Q: What chemical problem does this site pose for a binder?

A: The target, a PadR family transcriptional regulator from Flavobacterium, mixes oily side chains with charged and polar ones across helices and loops. A helical minibinder has to cover the former while leaving the latter with partners or water. All structures and binding changes here are computed, not measured in a lab.

Q: The target's sequence is: MKPEEIISWIFLALGISSKNEAVGYERISQIADGINHAIPTHKEIQFSINWLISKNLVSKNDKKYSLSENGKILFSKSEIKSQILLSLWKELEHEIKLLNSDIA

The starting binder is: SRERALLRAYARFIEELRAGASAGELRPLVRDVAEAFYRVAERSRNRELREYAAYYHGAVRRRLDRGELTLEQLDAYAYVMEYQVGLVLASQ

Backbone model:
Amino acid sequence: MKPEEIISWIFLALGISSKNEAVGYERISQIADGINHAIPTHKEIQFSINWLISKNLVSKNDKKYSLSENGKILFSKSEIKSQILLSLWKELEHEIKLLNSDIA
Amino acid sequence: SRERALLRAYARFIEELRAGASAGELRPLVRDVAEAFYRVAERSRNRELREYAAYYHGAVRRRLDRGELTLEQLDAYAYVMEYQVGLVLASQ
């Protein structure tokens, strides 16, 4: 998988699982597996979380993660456009590619 | 409609999971959900999404055929499926 596809996968997992409270690494991994039927590697999760924090889309507090205000805005923007979870994943990937190209 | 069939399959799976059904009892229900989900997803006009939906459906079937889905994985599927149902309802 390309980096942006991985990041969007982990962002989707976090966005779904952290609506009520911040969640830890294990929960992110479990929900990511529920989305893609594949357990993400530790590297995939850490890389994605670090990138998302660097873009102010994810907040970390005491080993727990949630969407920042900007992350919630991006997630909701993509949610409105999507009726299928896989379409939501692709829409998030598109948004992440746009943010990544601004850096490059 | 295919979407209504998907919602019914999700509801049945969630009901049985909450009722404490075993992994053996839940696996056929997850199969039903996976097939209903594939039927909705295969209608996408985006070729990449159609190809991915076929991959996703195949991955679920392989896990089911091998008896590999644990209660923890089924719980995660239920959580994701419940979100999927909510996404459909919000789009109406």

Does the binder bind tighter or looser after mutating alanine 41 to asparagine and valine 80 to alanine?

A: Far looser, the prediction says, with no reliable pose. Val80, on the binder's fourth helix, rests against the target's Gly34 and Ile35, while Ala41 has no steady contact. Alanine may leave a gap at 80, but the two mutations are not separated.

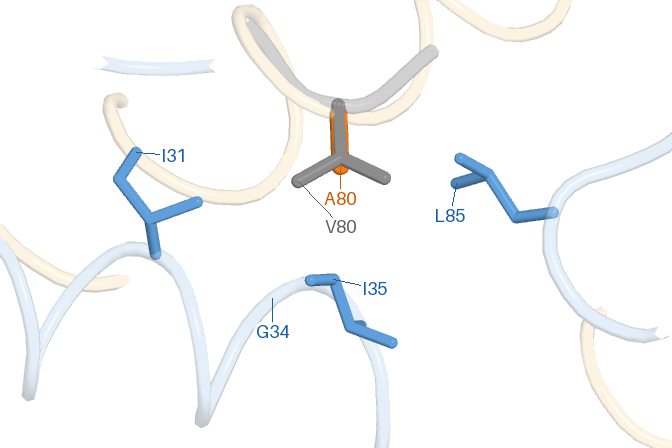
Valine 80 to alanine near the target's Gly34 and Ile35, with the old side chain gray, the new one orange and target residues blue. In every panel, a dashed line is a polar contact in that particular model; the description keeps to bonds found in a majority of the models.

Q: Is the variant with tyrosine 56 to glutamine, glutamate 72 to serine and glutamine 84 to valine a stronger binder?

A: No, it is predicted to be weaker. Gln56 still meets the target's His37 and Ser72 grazes its Gln30, but Val84 gives up a hydrogen bond to the backbone of its Leu85. The binder's Arg63 and Tyr77 also lose hydrogen bonds to that histidine, which may contribute.

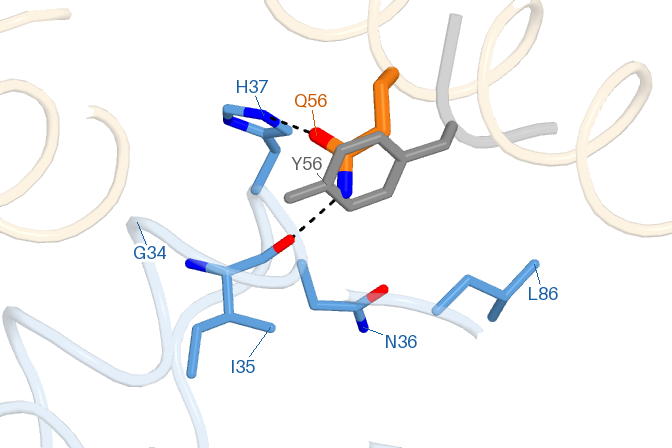
Tyrosine 56 to glutamine beside the target's His37.

Q: If the best design so far acquires alanine 53 to asparagine and glutamine 84 to histidine, which way does binding move?

A: Downward, most likely. His84 leans on the target's Leu85 without the glutamine's hydrogen bond. In the third helix, Asn53 loses alanine's faint contact with the target's Leu86.

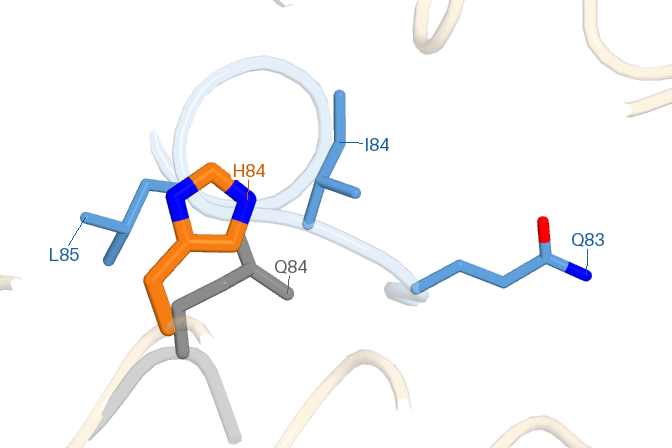
Glutamine 84 to histidine near the target's Ile84 and Leu85.

Q: Tighter or looser after glutamine 73 to lysine and valine 88 to threonine?

A: Looser, as modelled. Lys73 turns a hydrogen bond with the target's Asp33 into a salt bridge, and Thr88, like valine, only brushes its Gln83. However, the binder's Tyr79 loses contact with the target's Ile16. A new charge pair evidently does not guarantee a gain.

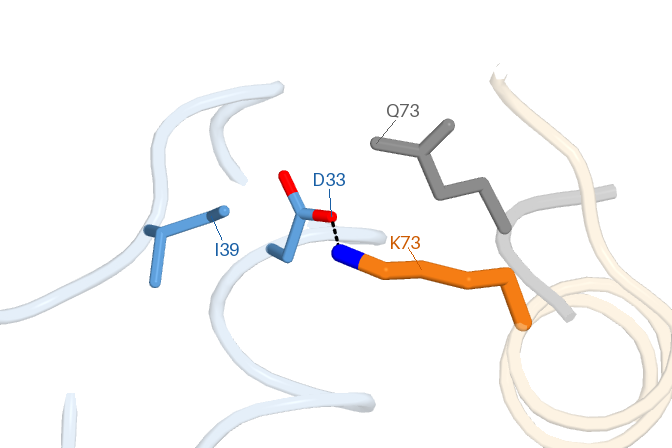
Glutamine 73 to lysine near the target's Asp33.

Q: Do arginine 63 to tyrosine, glutamine 73 to arginine and glutamine 84 to asparagine make a stronger binder?

A: No, a much weaker one is predicted, without a dependable pose. Arg63, in the third helix, normally pairs with the target's Asp33, lies against its His37 and hydrogen-bonds to that residue's backbone. Tyrosine lacks the charge, a plausible cost, though both replaced glutamines also made hydrogen bonds.

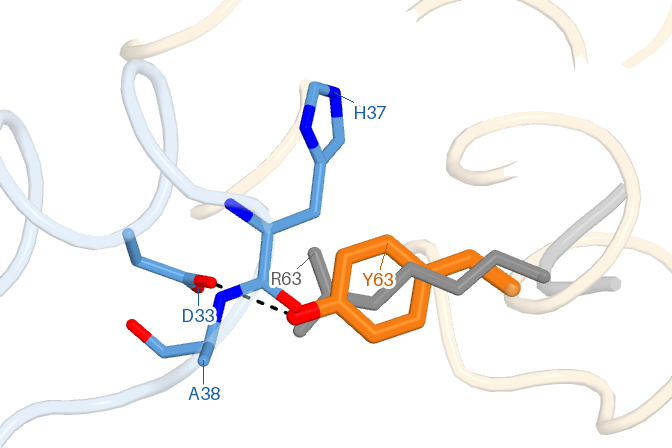
Arginine 63 to tyrosine near the target's Asp33 and His37.

Q: Suppose the best design so far takes tyrosine 79 to threonine, leucine 87 to methionine and valine 88 to proline. Where does binding go?

A: Upward, most likely, and all three carry forward. Thr79 gives up the target's Ile16 and Ser17, keeps its Ile31 and hydrogen-bonds to its Arg27. In the loop after the fourth helix, Leu87 touched only the target's Ile84; flexible Met87 also reaches Ser82, Leu85 and Leu88 there. Pro88 makes little contact. The new bond and broader nonpolar coverage could both help.

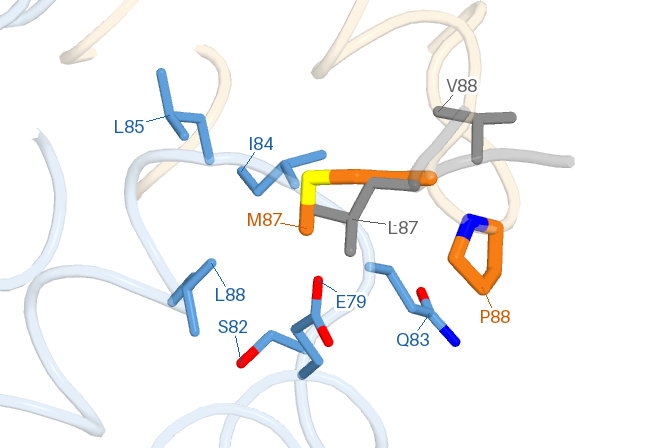
Leucine 87 to methionine and valine 88 to proline near the target's Ser82, Ile84, Leu85 and Leu88.

Q: Tighter or looser after alanine 59 to leucine, arginine 63 to valine and glutamine 84 to isoleucine?

A: Looser, by prediction. Ile84 settles against the target's Leu85, but Leu59 and Val63 no longer reach the target. The salt bridge to its Asp33 goes, along with packing on its His37 from binder positions 56, 59, 63 and 77. Uncovering that ring probably hurts.

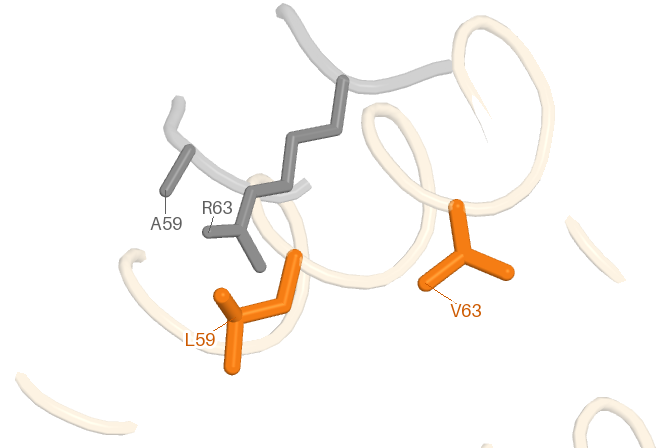
Arginine 63 to valine and alanine 59 to leucine, with the old binder laid onto the new pose and no target residue near enough to draw.

Q: Is the variant with tyrosine 56 to arginine, glutamate 72 to serine and tyrosine 83 to serine stronger?

A: No, its computed binding is weaker. Positions 56 and 72 keep their contacts. The binder's Tyr83 spans the target's Ile16, Lys19, Phe75, Leu85 and Leu88 and hydrogen-bonds to its Glu79; serine retains only the first. The binder's Met87 loses contacts too, suggesting the ring supports its neighbour.

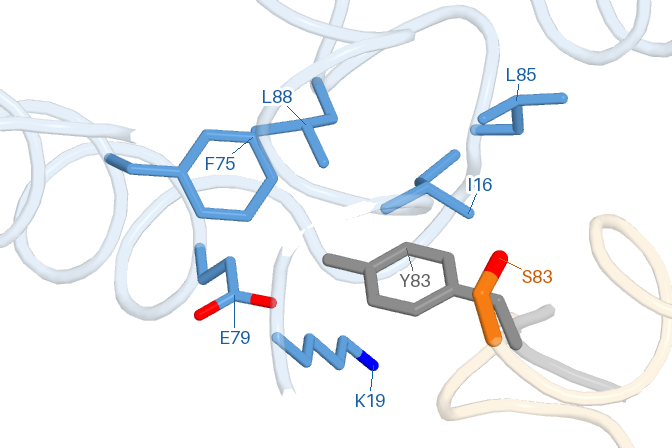
Tyrosine 83 to serine among the target's Ile16, Phe75, Glu79 and Leu88.

Q: With tyrosine 56 to arginine, threonine 79 to isoleucine and glutamine 84 to tryptophan, which direction does binding take?

A: Sharply downward, most likely. Arg56 adds hydrogen bonds to the target's Gly34, Ile35 and His37. However, Ile79 reaches the target's Ile16 at the price of the bond to its Arg27, and bulky Trp84 finds no steady partner. The binder's Tyr83 and Met87 also shed some packing.

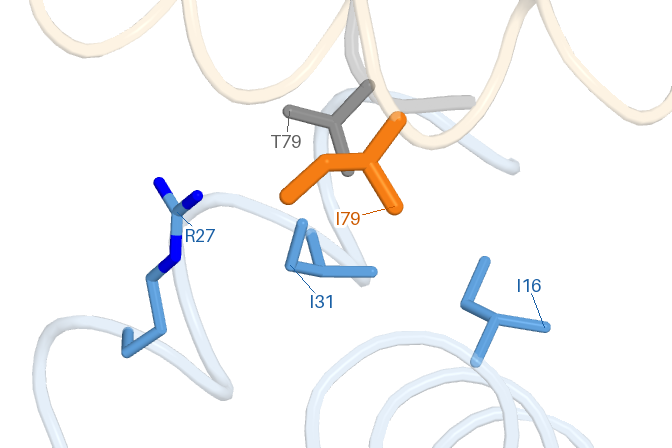
Threonine 79 to isoleucine near the target's Ile16, Arg27 and Ile31.

Q: Tighter or looser after arginine 63 to lysine, valine 80 to methionine and leucine 89 to serine?

A: Much looser, in the model. Lys63 keeps the salt bridge to the target's Asp33 but leaves its His37, so charge alone may not replace arginine. Met80 extends to the target's Leu85, apparently displacing the binder's Met87 from it. Ser89 adds a hydrogen bond to the backbone of the target's Ser82.

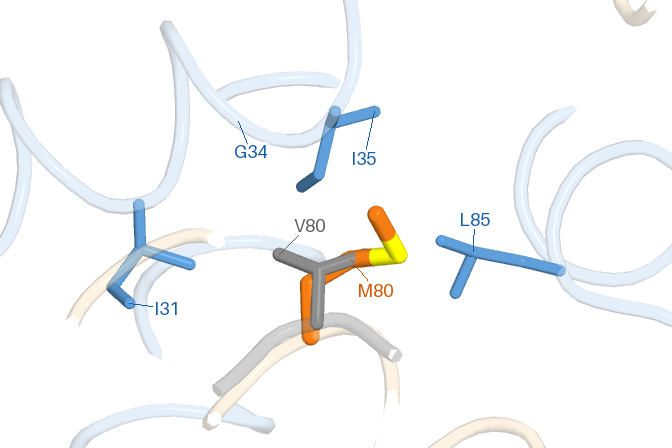
Valine 80 to methionine near the target's Gly34, Ile35 and Leu85.

Q: Do glutamate 72 to serine and glutamine 84 to isoleucine give a stronger binder?

A: Yes, stronger by prediction, and both are kept. Ser72 hydrogen-bonds to the target's Gln30, which glutamate only grazed. Gln84 by now scarcely meets the target's Leu85, whereas Ile84 packs against it, nonpolar against nonpolar. Each appeared earlier in losing variants, so their companions there may have been the trouble.

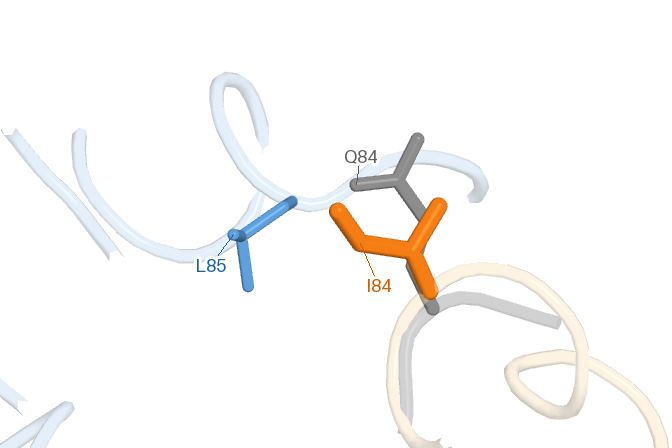
Glutamine 84 to isoleucine beside the target's Leu85.

Q: If the best design so far gains serine 72 to threonine, glutamine 73 to arginine and tyrosine 83 to isoleucine, where does binding move?

A: Far downward, most likely. Arg73 forms a salt bridge with the target's Asp33, but Thr72 touches its Gln30 without the hydrogen bond. Ile83 holds only the target's Ile16, losing Glu79, Leu85 and Leu88 there. Greasiness seems a poor substitute for tyrosine's reach and hydroxyl.

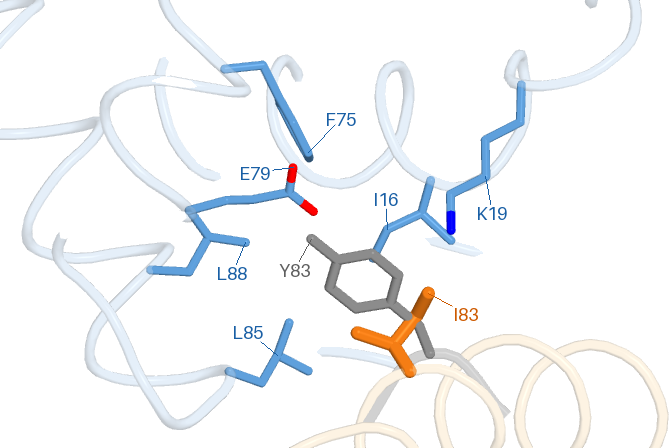
Tyrosine 83 to isoleucine near the target's Ile16, Glu79, Leu85 and Leu88.

Q: Tighter or looser after asparagine 46 to glutamine, arginine 63 to glutamine and threonine 79 to isoleucine?

A: Far looser, as computed. Gln46, in a loop, gains packing on the target's Ile84. But neutral Gln63 loses the target's Asp33 and hardly reaches its His37, while Ile79 cannot hydrogen-bond to its Arg27. Two charged target residues each lose a partner, a likely cost.

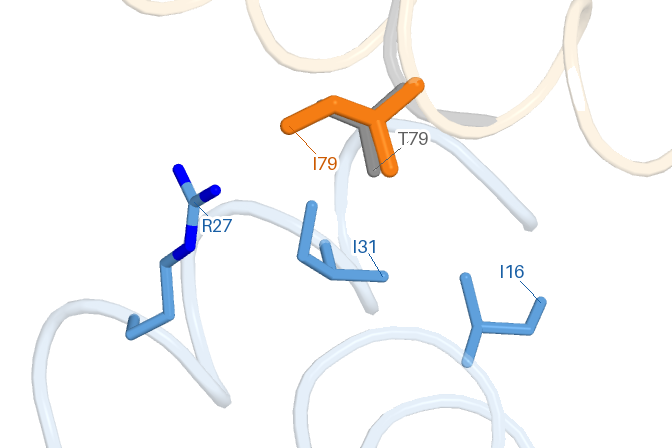
Threonine 79 to isoleucine near the target's Arg27 and Ile31.

Q: Is the variant with tyrosine 56 to phenylalanine and methionine 87 to leucine stronger?

A: No, it is predicted to be much weaker. Phe56 still lies against the target's His37. Branched Leu87 trades the target's Leu85 for its more polar Gln83, and the binder's Val80 loses the target's Ile35. The contacts point more toward position 87.

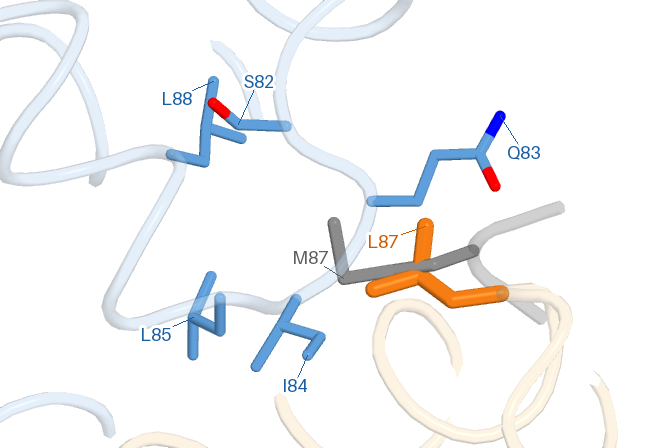
Methionine 87 to leucine near the target's Gln83, Ile84 and Leu85.

Q: Given arginine 2 to alanine, tyrosine 56 to phenylalanine and valine 85 to isoleucine, which way does binding go?

A: Upward, most likely, and all three stay. Phe56 meets the target's His37 as tyrosine did, and binder positions 2 and 85 have no steady contact, so the contacts do not explain the gain. It does strengthen the suspicion that losing Met87 caused the previous drop.

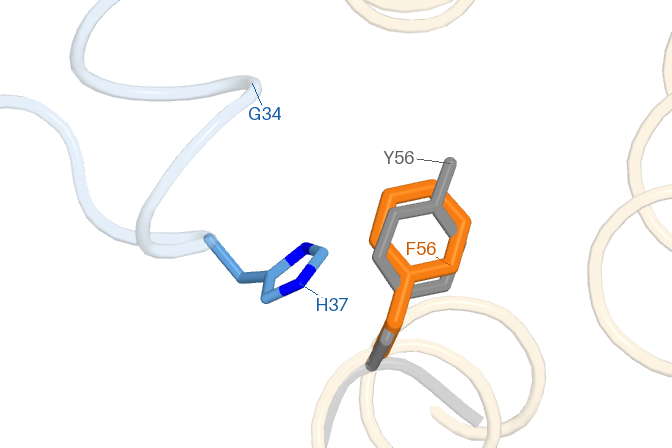
Tyrosine 56 to phenylalanine near the target's Gly34 and His37.

Q: Tighter or looser after leucine 17 to histidine, leucine 49 to isoleucine and leucine 89 to glutamate?

A: Neither, really, in the prediction, so none is kept. His17 makes no steady contact, Ile49 lets go of the target's Ile84, and Glu89 picks it up, adding a backbone hydrogen bond with its Gln83. The binder's Glu48 swaps partners along the same stretch. Gains and losses may cancel.

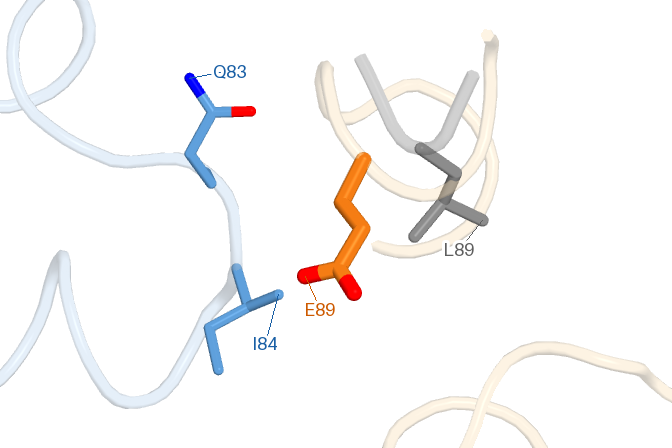
Leucine 89 to glutamate beside the target's Gln83 and Ile84.

Q: Do arginine 45 to serine, glycine 58 to aspartate and leucine 89 to glutamate strengthen the binder?

A: No, it is expected to bind about as well, and the best design so far stands. Ser45 and Asp58 stay clear of the target. Glu89 again meets the target's Gln83 and Ile84, with no apparent benefit.

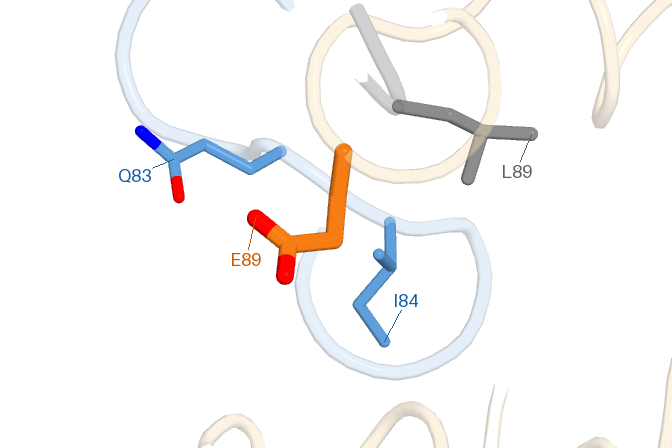
Leucine 89 to glutamate near the target's Gln83 and Ile84.

Q: If tyrosine 52 to arginine, alanine 76 to isoleucine and tyrosine 83 to histidine come in, where does binding head?

A: Steeply downward, most likely, and the pose shifts. Arg52 loses tyrosine's hydrogen bond to the backbone of the target's Ile35. His83 keeps the bond to the target's Glu79, but neither new residue covers its Leu85. Ile76 keeps alanine's partners, the target's Gln30 and Ile31, though its bulk might push the helices apart.

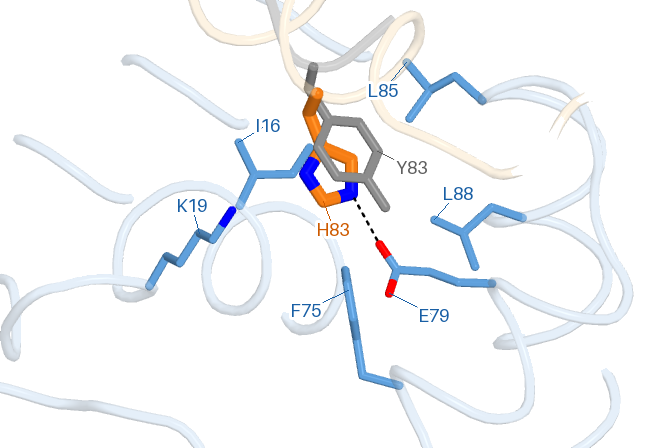
Tyrosine 83 to histidine near the target's Ile16, Phe75 and Glu79.

Q: Which design comes out best overall?

A: The one carrying Ala2, Phe56, Ser72, Thr79, Ile84, Ile85, Met87 and Pro88. It is predicted to bind far better than the start, with a confidently modelled interface.

Its sequence is: SAERALLRAYARFIEELRAGASAGELRPLVRDVAEAFYRVAERSRNRELREYAAYFHGAVRRRLDRGELTLSQLDAYATVMEYIIGMPLASQ

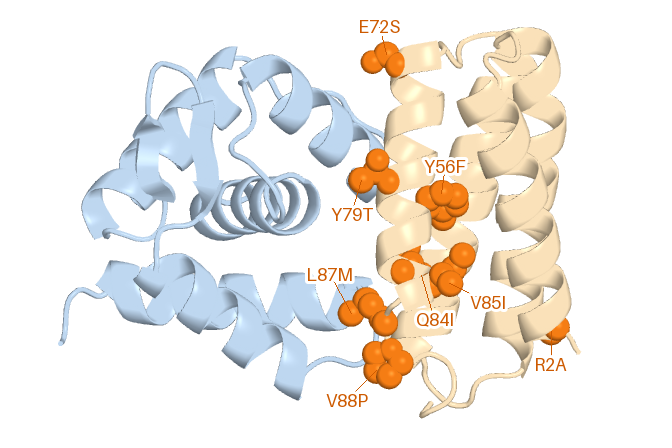
The whole final complex, with the target pale blue, the binder pale orange and side chains that differ from the start as orange spheres.

Q: What does this target want from a binder?

A: Mutations came in groups, so single-position preferences are inferences. The predictions favor covering the target's Leu85 and its neighbours with tyrosine at binder position 83, nonpolar isoleucine at 84, flexible methionine at 87 and tyrosine at 52. Compact Val80 suits the surface over the target's Gly34 and Ile35.

Around the target's His37, they favor an aromatic ring at binder position 56, alongside Ala59, Tyr77 and Arg63, which also pairs with the target's Asp33. Small hydroxyl side chains suit the polar edge: Ser72 for the target's Gln30, and Thr79 for its Arg27.

They disfavor replacing the binder's Arg63, even with lysine, shrinking Tyr83, resizing Val80, making position 79 purely oily or returning 87 to leucine. An extra salt bridge from position 73 brings no predicted rescue when established contacts are lost.